# A minibinder against a Leptospira uracil-DNA glycosylase-like protein

Our target was a protein from Leptospira with a uracil-DNA glycosylase-like domain, and the sequence here may cover just that domain. The site consisted mostly of loops, bordered by helices.

The target sequence: MSVDSNEETIFTFWNSYQEQFKADNKNIHPDDEKILESFNFEAKPLFNFEYPPGPYFGPLEKSKLIFLYGNPGVDTDSKEALKNQNHLKLLYDQLSGSESYPSIPGWVKWYSNKFNNLLTSGLKESQKSEVLEKSKQFIAVFNIIPYASENMDQLNKIENCLKSSWLAQKYLRETLIPEAKSGKRMIVVCRSSHLWGLRSNHGIENIIMNKSRNGIDSENIAKIRKWYQDEISVITH

The starting binder, 77 residues long: GVDFDVDVDAMSDDDMKALIKEYKKYLRKNYKGNMEAFEYRQFLDDLMHEVEHGGDIKEIKKLLKGVSKDLKAFVNR

The predicted pose of the binder on its target:
């Protein structure tokens, strides 16, 4: 880690939380909890804190291909998976920013649904599973809001007010965008571009605005696939 | 009750906002715990922001037409 020992980063923020979670079993960072207490929500609580925080999944710190999203969703498969203590450990381990995308039911289904066509189109059926599994060490999903929700109608009210979201934006602006400009990483904006602060006219070649309703849109998929394959070739040779 | 066979090209900004709100409400009420429905709602939130803040109208209408078609197929599965 190449950070000043006194500088707070998205990684130190979430790593320090992991020790505190062991003490109090809360799935919200205390600095975010303080901020949320200042908001007056007129409807049901926005977030499902049965889910561990998910600011990123996969090796965000070193990944060359990063997909930007809004916040984690809730579904039946993921709820069932949370009953398994080994799965919970894998999810908390994600907070290091160095772990491969987690091989957990629900997470794997989502990952395959989003990236199978990108990564395995044109391959023999016998090769697809191995290629998809191997990719988990190279691709990261990065959320502007780390807390899972079933109902997102009031996400506008928090409008990047969470400290976790400030640090996600800091990492985007101070590390990811400069590295995308220099060609070292590719960033694909899939959701919540307005919260990330990226617009279609940003002018940066390695930042892709993905307008697909699911997965990767047809206009961009070939470019992303080629960049990924070129980067994997360099890393593995 | 939601109409997925709409003439988006004829819609004003207010009409598009109302349609997006209607789609989100329908998905929220009828597809709790469904990841695809959640992701459609996230997409619709992004589209709402584009309408509210003067995004490219031609692109907005293209995307709204596309999601209306996909939602029709999704609810008829």
């Amino acid at each position: 880690m190449s950070v000043d020992s006194n500088e707070e980063t998205i990684f130190t923020f979430w790593n320090s939380y992991q020790e505190q979670f062991k003490a109090d079993n809360k799935n919200i960072h205390p600095d975010d909890e303080k901020i949320l207490e200042s908001f007056n929500f007129e409807a049901k609580p926005l977030f499902n804190f049965e889910y561990p925080p998910g600011p990123y999944f996969g090796p965000l710190e070193k990944s060359k291909l990063i997909f930007l999203y809004g916040n984690p969703g809730v579904d039946t498969d993921s709820k069932e998976a949370l009953k398994n203590q080994n799965h919970l450990k894998l999810l908390y381990d994600q907070l290091s920013g160095s772990e491969s995308y987690p091989s957990i039911p629900g997470w794997v289904k989502w990952y395959s649904n989003k990236f199978n066509n990108l990564l395995t189109s044109g391959l023999k059926e016998s090769q697809k599973s191995e290629v998809l599994e191997k990719s988990k060490q190279f691709i990261a999903v990065f959320n502007i809001i780390p807390y899972a929700s079933e109902n997102m109608d009031q996400l506008n009210k928090i409008e990047n007010c969470l400290k976790s979201s400030w640090l996600a934006q800091k990492y985007l602006r101070e590390t990811l965008i400069p590295e995308a400009k220099s060609g070292k990483r590719m960033i694909v904006v899939c959701r919540s571009s307005h919260l990330w602060g990226l617009r279609s006219n940003h002018g940066i070649e390695n930042i892709i605005m993905n307008k697909s309703r699911n997965g990767i849109d047809s206009e961009n998929i070939a470019k992303i696939r080629k960049w990924y394959q070129d980067e994997i070739s360099v890393i593995t040779h | 009750g939601v109409d997925f066979d709409v003439d988006v090209d004829a819609m004003s900004d207010d009409d598009m906002k109302a349609l997006i709100k209607e789609y989100k409400k329908y998905l929220r009420k009828n597809y709790k715990g469904n990841m695809e429905a959640f992701e459609y709602r996230q997409f619709l939130d992004d589209l709402m922001h584009e309408v509210e803040h003067g995004g490219d109208i031609k692109e907005i209408k293209k995307l709204l037409k596309g999601v209306s078609k996909d939602l029709k197929a999704f609810v008829n599965r």

The binder laid its second helix across the target's loops around N71, E150 and R191, while its third helix reached the target's K211 and R213. Every structure, and every verdict on whether binding rose, fell or held, came from computation rather than measurement. Each variant was made from the best design so far, which I'll call the parent.

## The hydrophobic faces of helices 2 and 3

Let's begin with Y40->F in helix 2, where the tyrosine only grazed the target's R213. What this mutation did to predicted binding was strengthen it. The phenylalanine packed against R213, while the binder's V67 lost its contact there. Removing the hydroxyl may have let the ring settle along the arginine. F40 was carried forward.

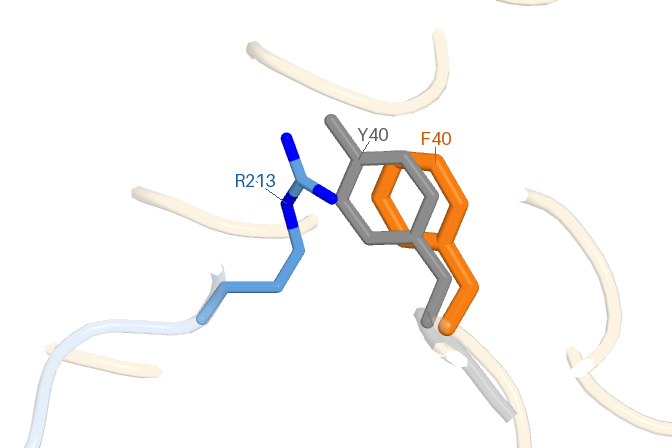
Y40->F beside the target's R213, with the old side chain gray, the new one orange and target residues blue. These views use one predicted model apiece and draw its polar contacts as dashes; the text goes by what most predictions agree on, which may be fewer bonds.

F38->Y changed a ring that lay against the target's P72, G73, S149, E150 and M152. Had it gone ahead, the parent would have remained the better binder in the model. The tyrosine hydrogen-bonded to the target's N71 and S149 but lost the P72 contact. Those bonds apparently did not repay the adjustment in this setting, and F38 stayed.

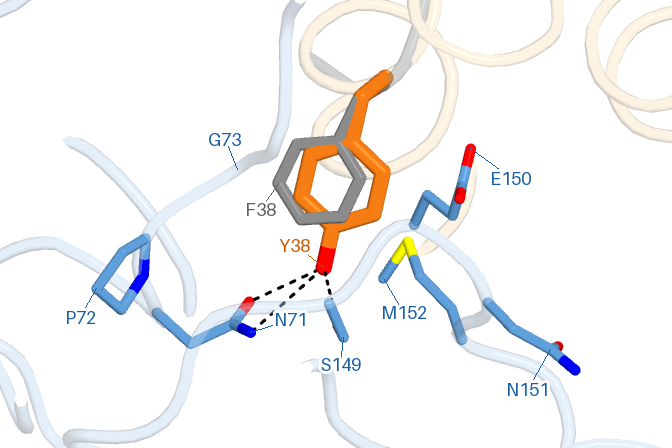
F38->Y among the target's N71, P72, G73, S149, E150 and M152.

In helix 3, L63->F replaced a leucine resting on the target's K211. This variant was predicted to bind far less strongly, and was dropped. The phenylalanine still touched K211, so the contacts don't explain the loss, though a bulkier ring may have fitted poorly.

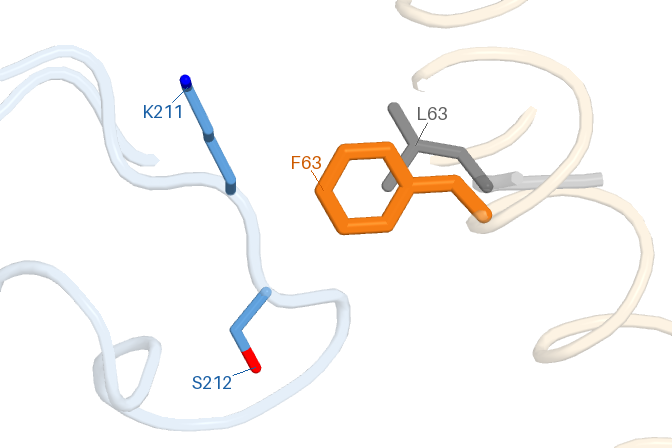
L63->F near the target's K211 and S212.

## The middle of the interface

R28->N and Q42->F came together. R28, in helix 1, formed a salt bridge with the target's D153, though it also lay near the target's like-charged K44. Q42, in helix 2, hydrogen-bonded to the side chain and backbone of the target's N71 and touched its M152. The pair sharply weakened computed binding and was discarded. N28 offered D153 a hydrogen bond in place of the salt bridge, while F42 packed on the target's G70, M152 and R191 without bonding to N71. Either polar loss could have been responsible.

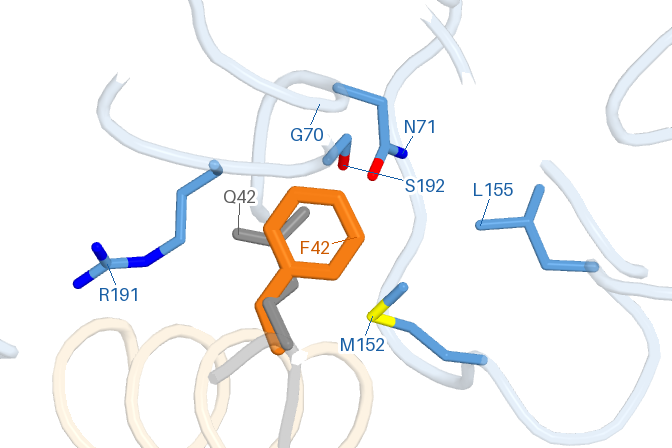
Q42->F amid the target's G70, N71, M152 and R191.

Next came E39->S with F43->W, both in helix 2. E39 hydrogen-bonded to the target's W110 and paired with its K114, while F43 lay across the target's R191, S212 and R213. With these mutations, the parent was expected to be the better binder by far, and it was retained. The variant could not be placed reliably on the target, so I have no new contacts to describe. Serine may have been too short, tryptophan too large, or both.

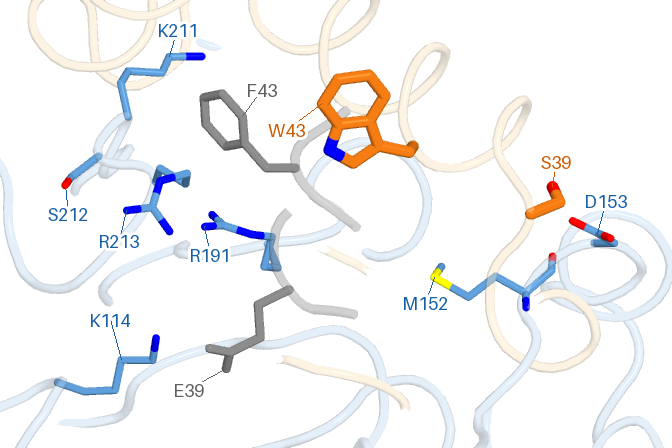
E39->S and F43->W laid onto the parent's pose, near the target's K114, R191, S212 and R213.

Now consider F38->Y together with R41->Q. F38 still sat between the target's P72 and E150 loops, and R41, a turn further along, hydrogen-bonded to the backbone of E150. This variant probably bound more strongly, according to the model. Y38 again bonded to the target's N71 and S149, Q41 bonded to the target backbone at both E150 and M152, and the binder's D45 reached the target's N156. Since tyrosine alone had lost ground, the glutamine made the difference, perhaps by fitting more closely beside it. Both were kept.

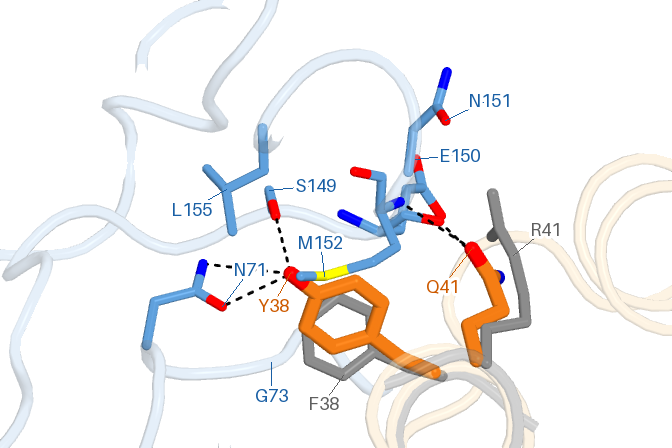
F38->Y and R41->Q beside the target's N71, G73, S149, E150, N151 and M152.

Q42->E swapped the amide that bonded to the target's N71 for a similarly sized carboxylate. Its predicted effect was to weaken binding, so Q42 stayed. The glutamate packed on the target's M152 but lost the N71 bonds. A carboxylate cannot donate a hydrogen bond, and neither could the earlier phenylalanine, which suggests that this spot needed a donor.

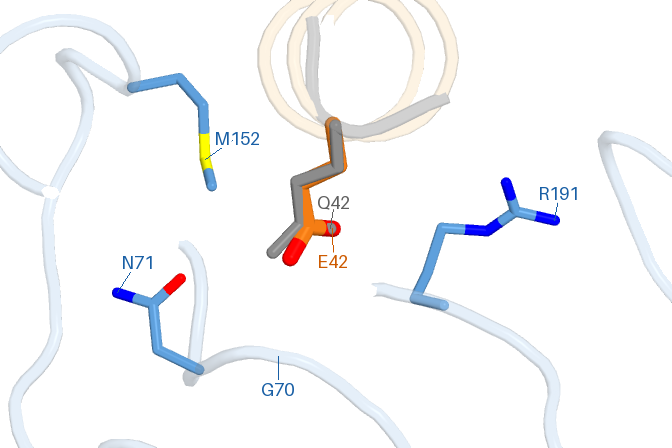
Q42->E near the target's G70, N71, M152 and R191.

## Helix 3 and the surroundings of R213

G66->A and A73->K altered two helix 3 residues with no lasting hold on the target. With both in place, the parent was outperformed as a binder in the prediction. Neither new residue made steady contact either, but the binder's H49 and E50 now engaged the target's R199, and Q41 packed on its M152. Alanine favors helices more than glycine does, so a firmer helix is one possible reason, though neither mutation was tried alone. Both went forward.

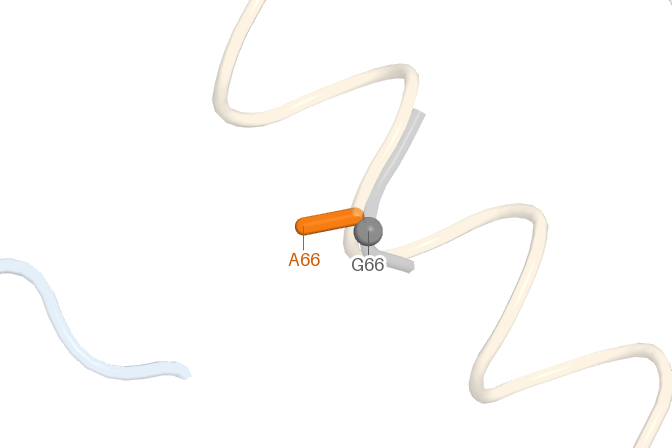
G66->A, with no target residue close enough to be drawn.

Next door, V67->F enlarged a valine that just brushed the target's R213. The variant was modelled as binding much less strongly, and was set aside. The ring did pack on R213, but the binder's H49, E50 and H53 all let go of the target's R199. Extra bulk here may have shifted the binder.

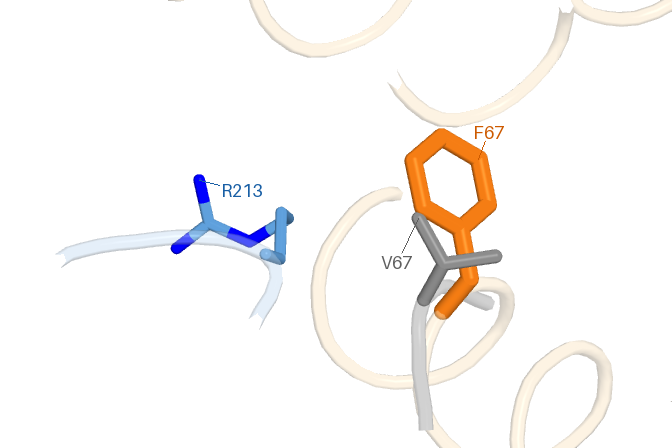
V67->F beside the target's R213.

F40->Q and D70->A changed two partners of the target's R213: F40 packed against it, and D70 both packed and formed a salt bridge. What they did to computed binding was weaken it greatly, and neither was kept. Q40 hydrogen-bonded to R213 and A70 still touched it, but the salt bridge was gone, as were the H49 and E50 contacts with the target's R199. The new bonds seemingly could not replace the ring, the charge, or both.

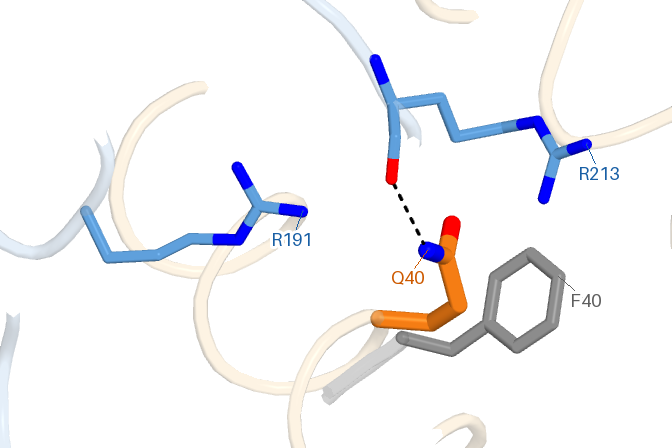
F40->Q near the target's R191 and R213.

Another variant combined N34->W, at a loop residue that skimmed the target's V74, with F40->D, at the ring on the target's R213. Had we adopted it, the parent would have been much the better binder, by prediction. W34 still hardly touched V74, and the binder's M35 lost its backbone hydrogen bond to that residue. D40 formed a salt bridge with R213 in place of packing. A disturbed loop or the missing ring could explain the result, and the parent stood.

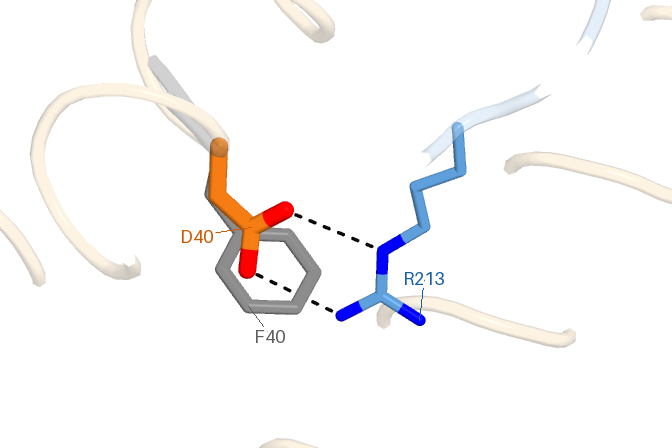
F40->D beside the target's R213.

## The rim and the helix 2 contacts

G54->R replaced a loop glycine at the fringe of the target's R199. In the model this variant bound less strongly, so G54 remained. The arginine found no steady partner, and the binder's H49, E50 and H53 lost R199. The loop may have needed glycine's flexibility, or the two arginines may have repelled each other.

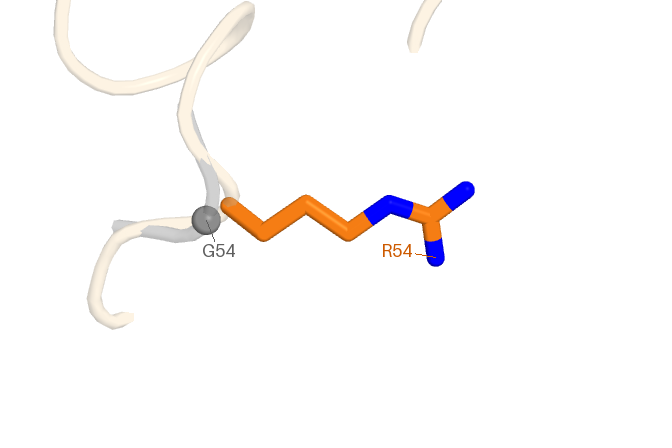
G54->R, with no target residue near enough to appear.

Q41->R restored the original residue where glutamine bonded to the target's E150 and M152 backbone and packed on M152. The reversal weakened predicted binding severely, and Q41 stayed. Arginine kept the E150 bond and paired with the target's D153, but lost M152. The binder's K24 also lost its own salt bridge to D153, and D45 its bond to the target's N156. The arginine may have competed for a partner that was already served.

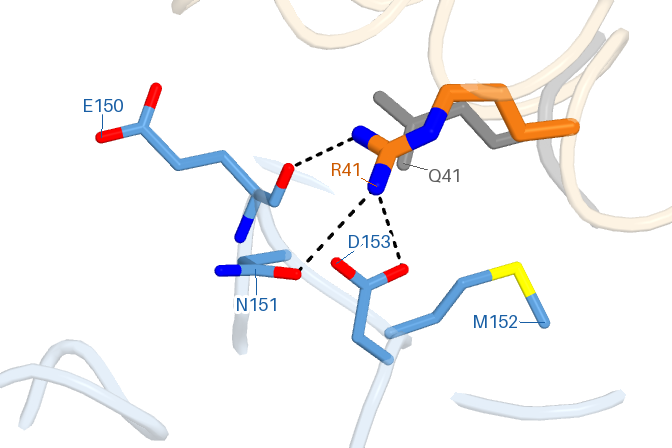
Q41->R beside the target's E150, N151, M152 and D153.

D70->M took the charge from the aspartate paired with the target's R213. If it had gone ahead, the parent would have been the better binder, as computed, so D70 was retained. Methionine packed on R213, and the binder's E39 picked up a salt bridge to it, but the contacts with the target's R199 fell away. As in the variant with A70, packing seemed a poor substitute for a charge at this position.

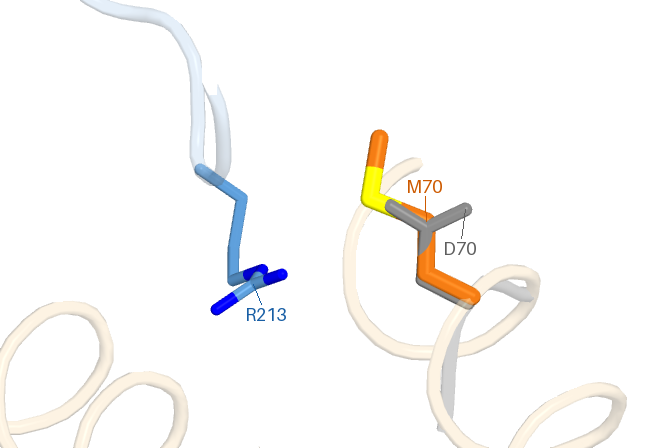
D70->M against the target's R213.

M35->N and F43->D made two hydrophobic helix 2 residues polar. M35 covered the target's G73, V74, D75 and W110, and F43 its R191, S212 and R213. This variant was expected to bind less strongly, and was not kept. N35 bonded to the G73 backbone but no longer reached W110, while D43 formed salt bridges with R191 and R213 but packed only on R213. Lost nonpolar surface at either position may have outweighed the polar gains.

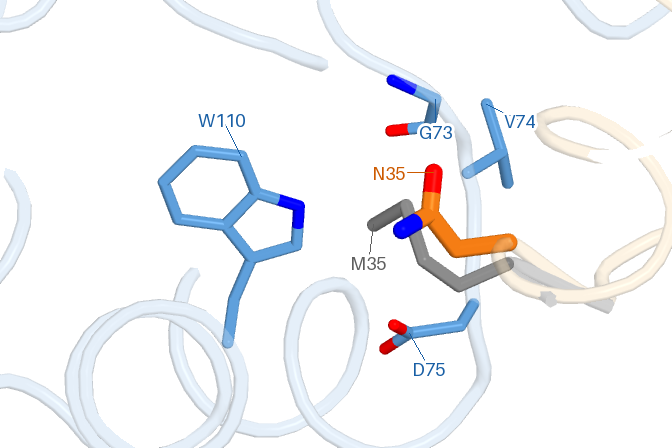
M35->N near the target's G73, V74, D75 and W110.

F40->Y came with E59->A. F40 rested on the target's R213, while E59, in helix 3, made only glancing contact with its K211. Together they lowered predicted binding, and the parent was kept. Neither new residue held the target steadily. The tyrosine's failure to pack echoed the starting design, although E59->A may also have contributed.

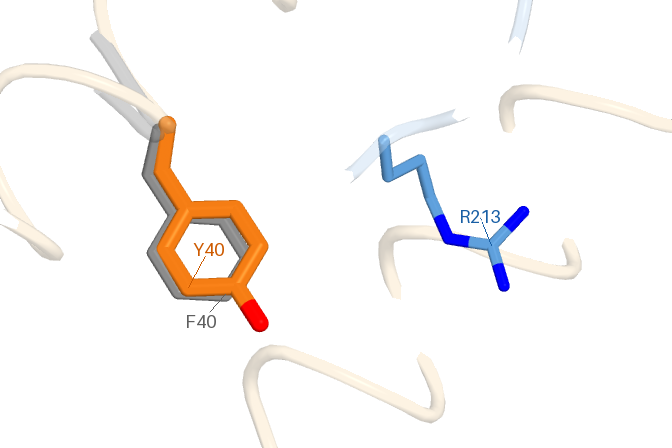
F40->Y beside the target's R213.

## The whole interface

The best design carried F38->Y, Y40->F, R41->Q, G66->A and A73->K. It was predicted to bind far better than the starting design, with a confidently modelled interface.

Its sequence: GVDFDVDVDAMSDDDMKALIKEYKKYLRKNYKGNMEAYEFQQFLDDLMHEVEHGGDIKEIKKLLKAVSKDLKKFVNR

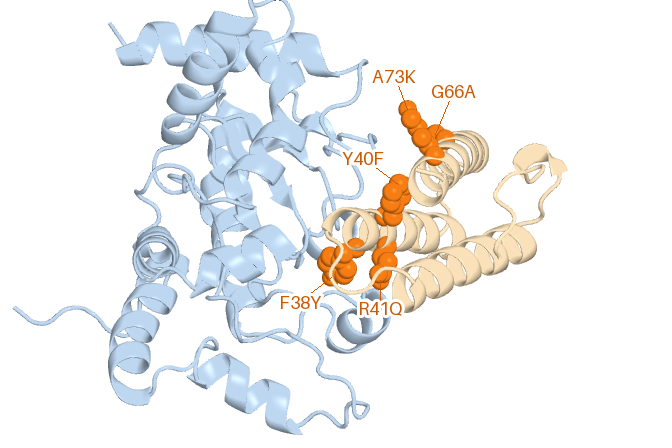
The final complex, with the target pale blue, the binder pale orange and the side chains that differ from the start as orange spheres.

So what did this target want? The predictions favored a second helix with neutral polar groups fitted to the target's loops: a glutamine at 42 for N71, and a glutamine at 41 for the E150 and M152 backbone. Tyrosine at 38 paid off only alongside Q41. Around the target's R213, they favored phenylalanine at binder position 40 and an acid at 70.

The best design also kept M35, E39 and F43 at the center, though these were only changed in pairs. At the edges, the binder's K24 and R28 paired with the target's D153, and its H49, E50 and H53 held the target's R199. Helix 3 did better with A66 and K73 together, even without direct contact.

The predictions argued against bulky rings at binder positions 63 and 67, against arginine at 41 or 54, and against giving up the amide at 42. Above all, they cautioned against adding a salt bridge at the expense of existing packing, since the variants that made that trade at 40, 41 or 43 were all computed to bind less well.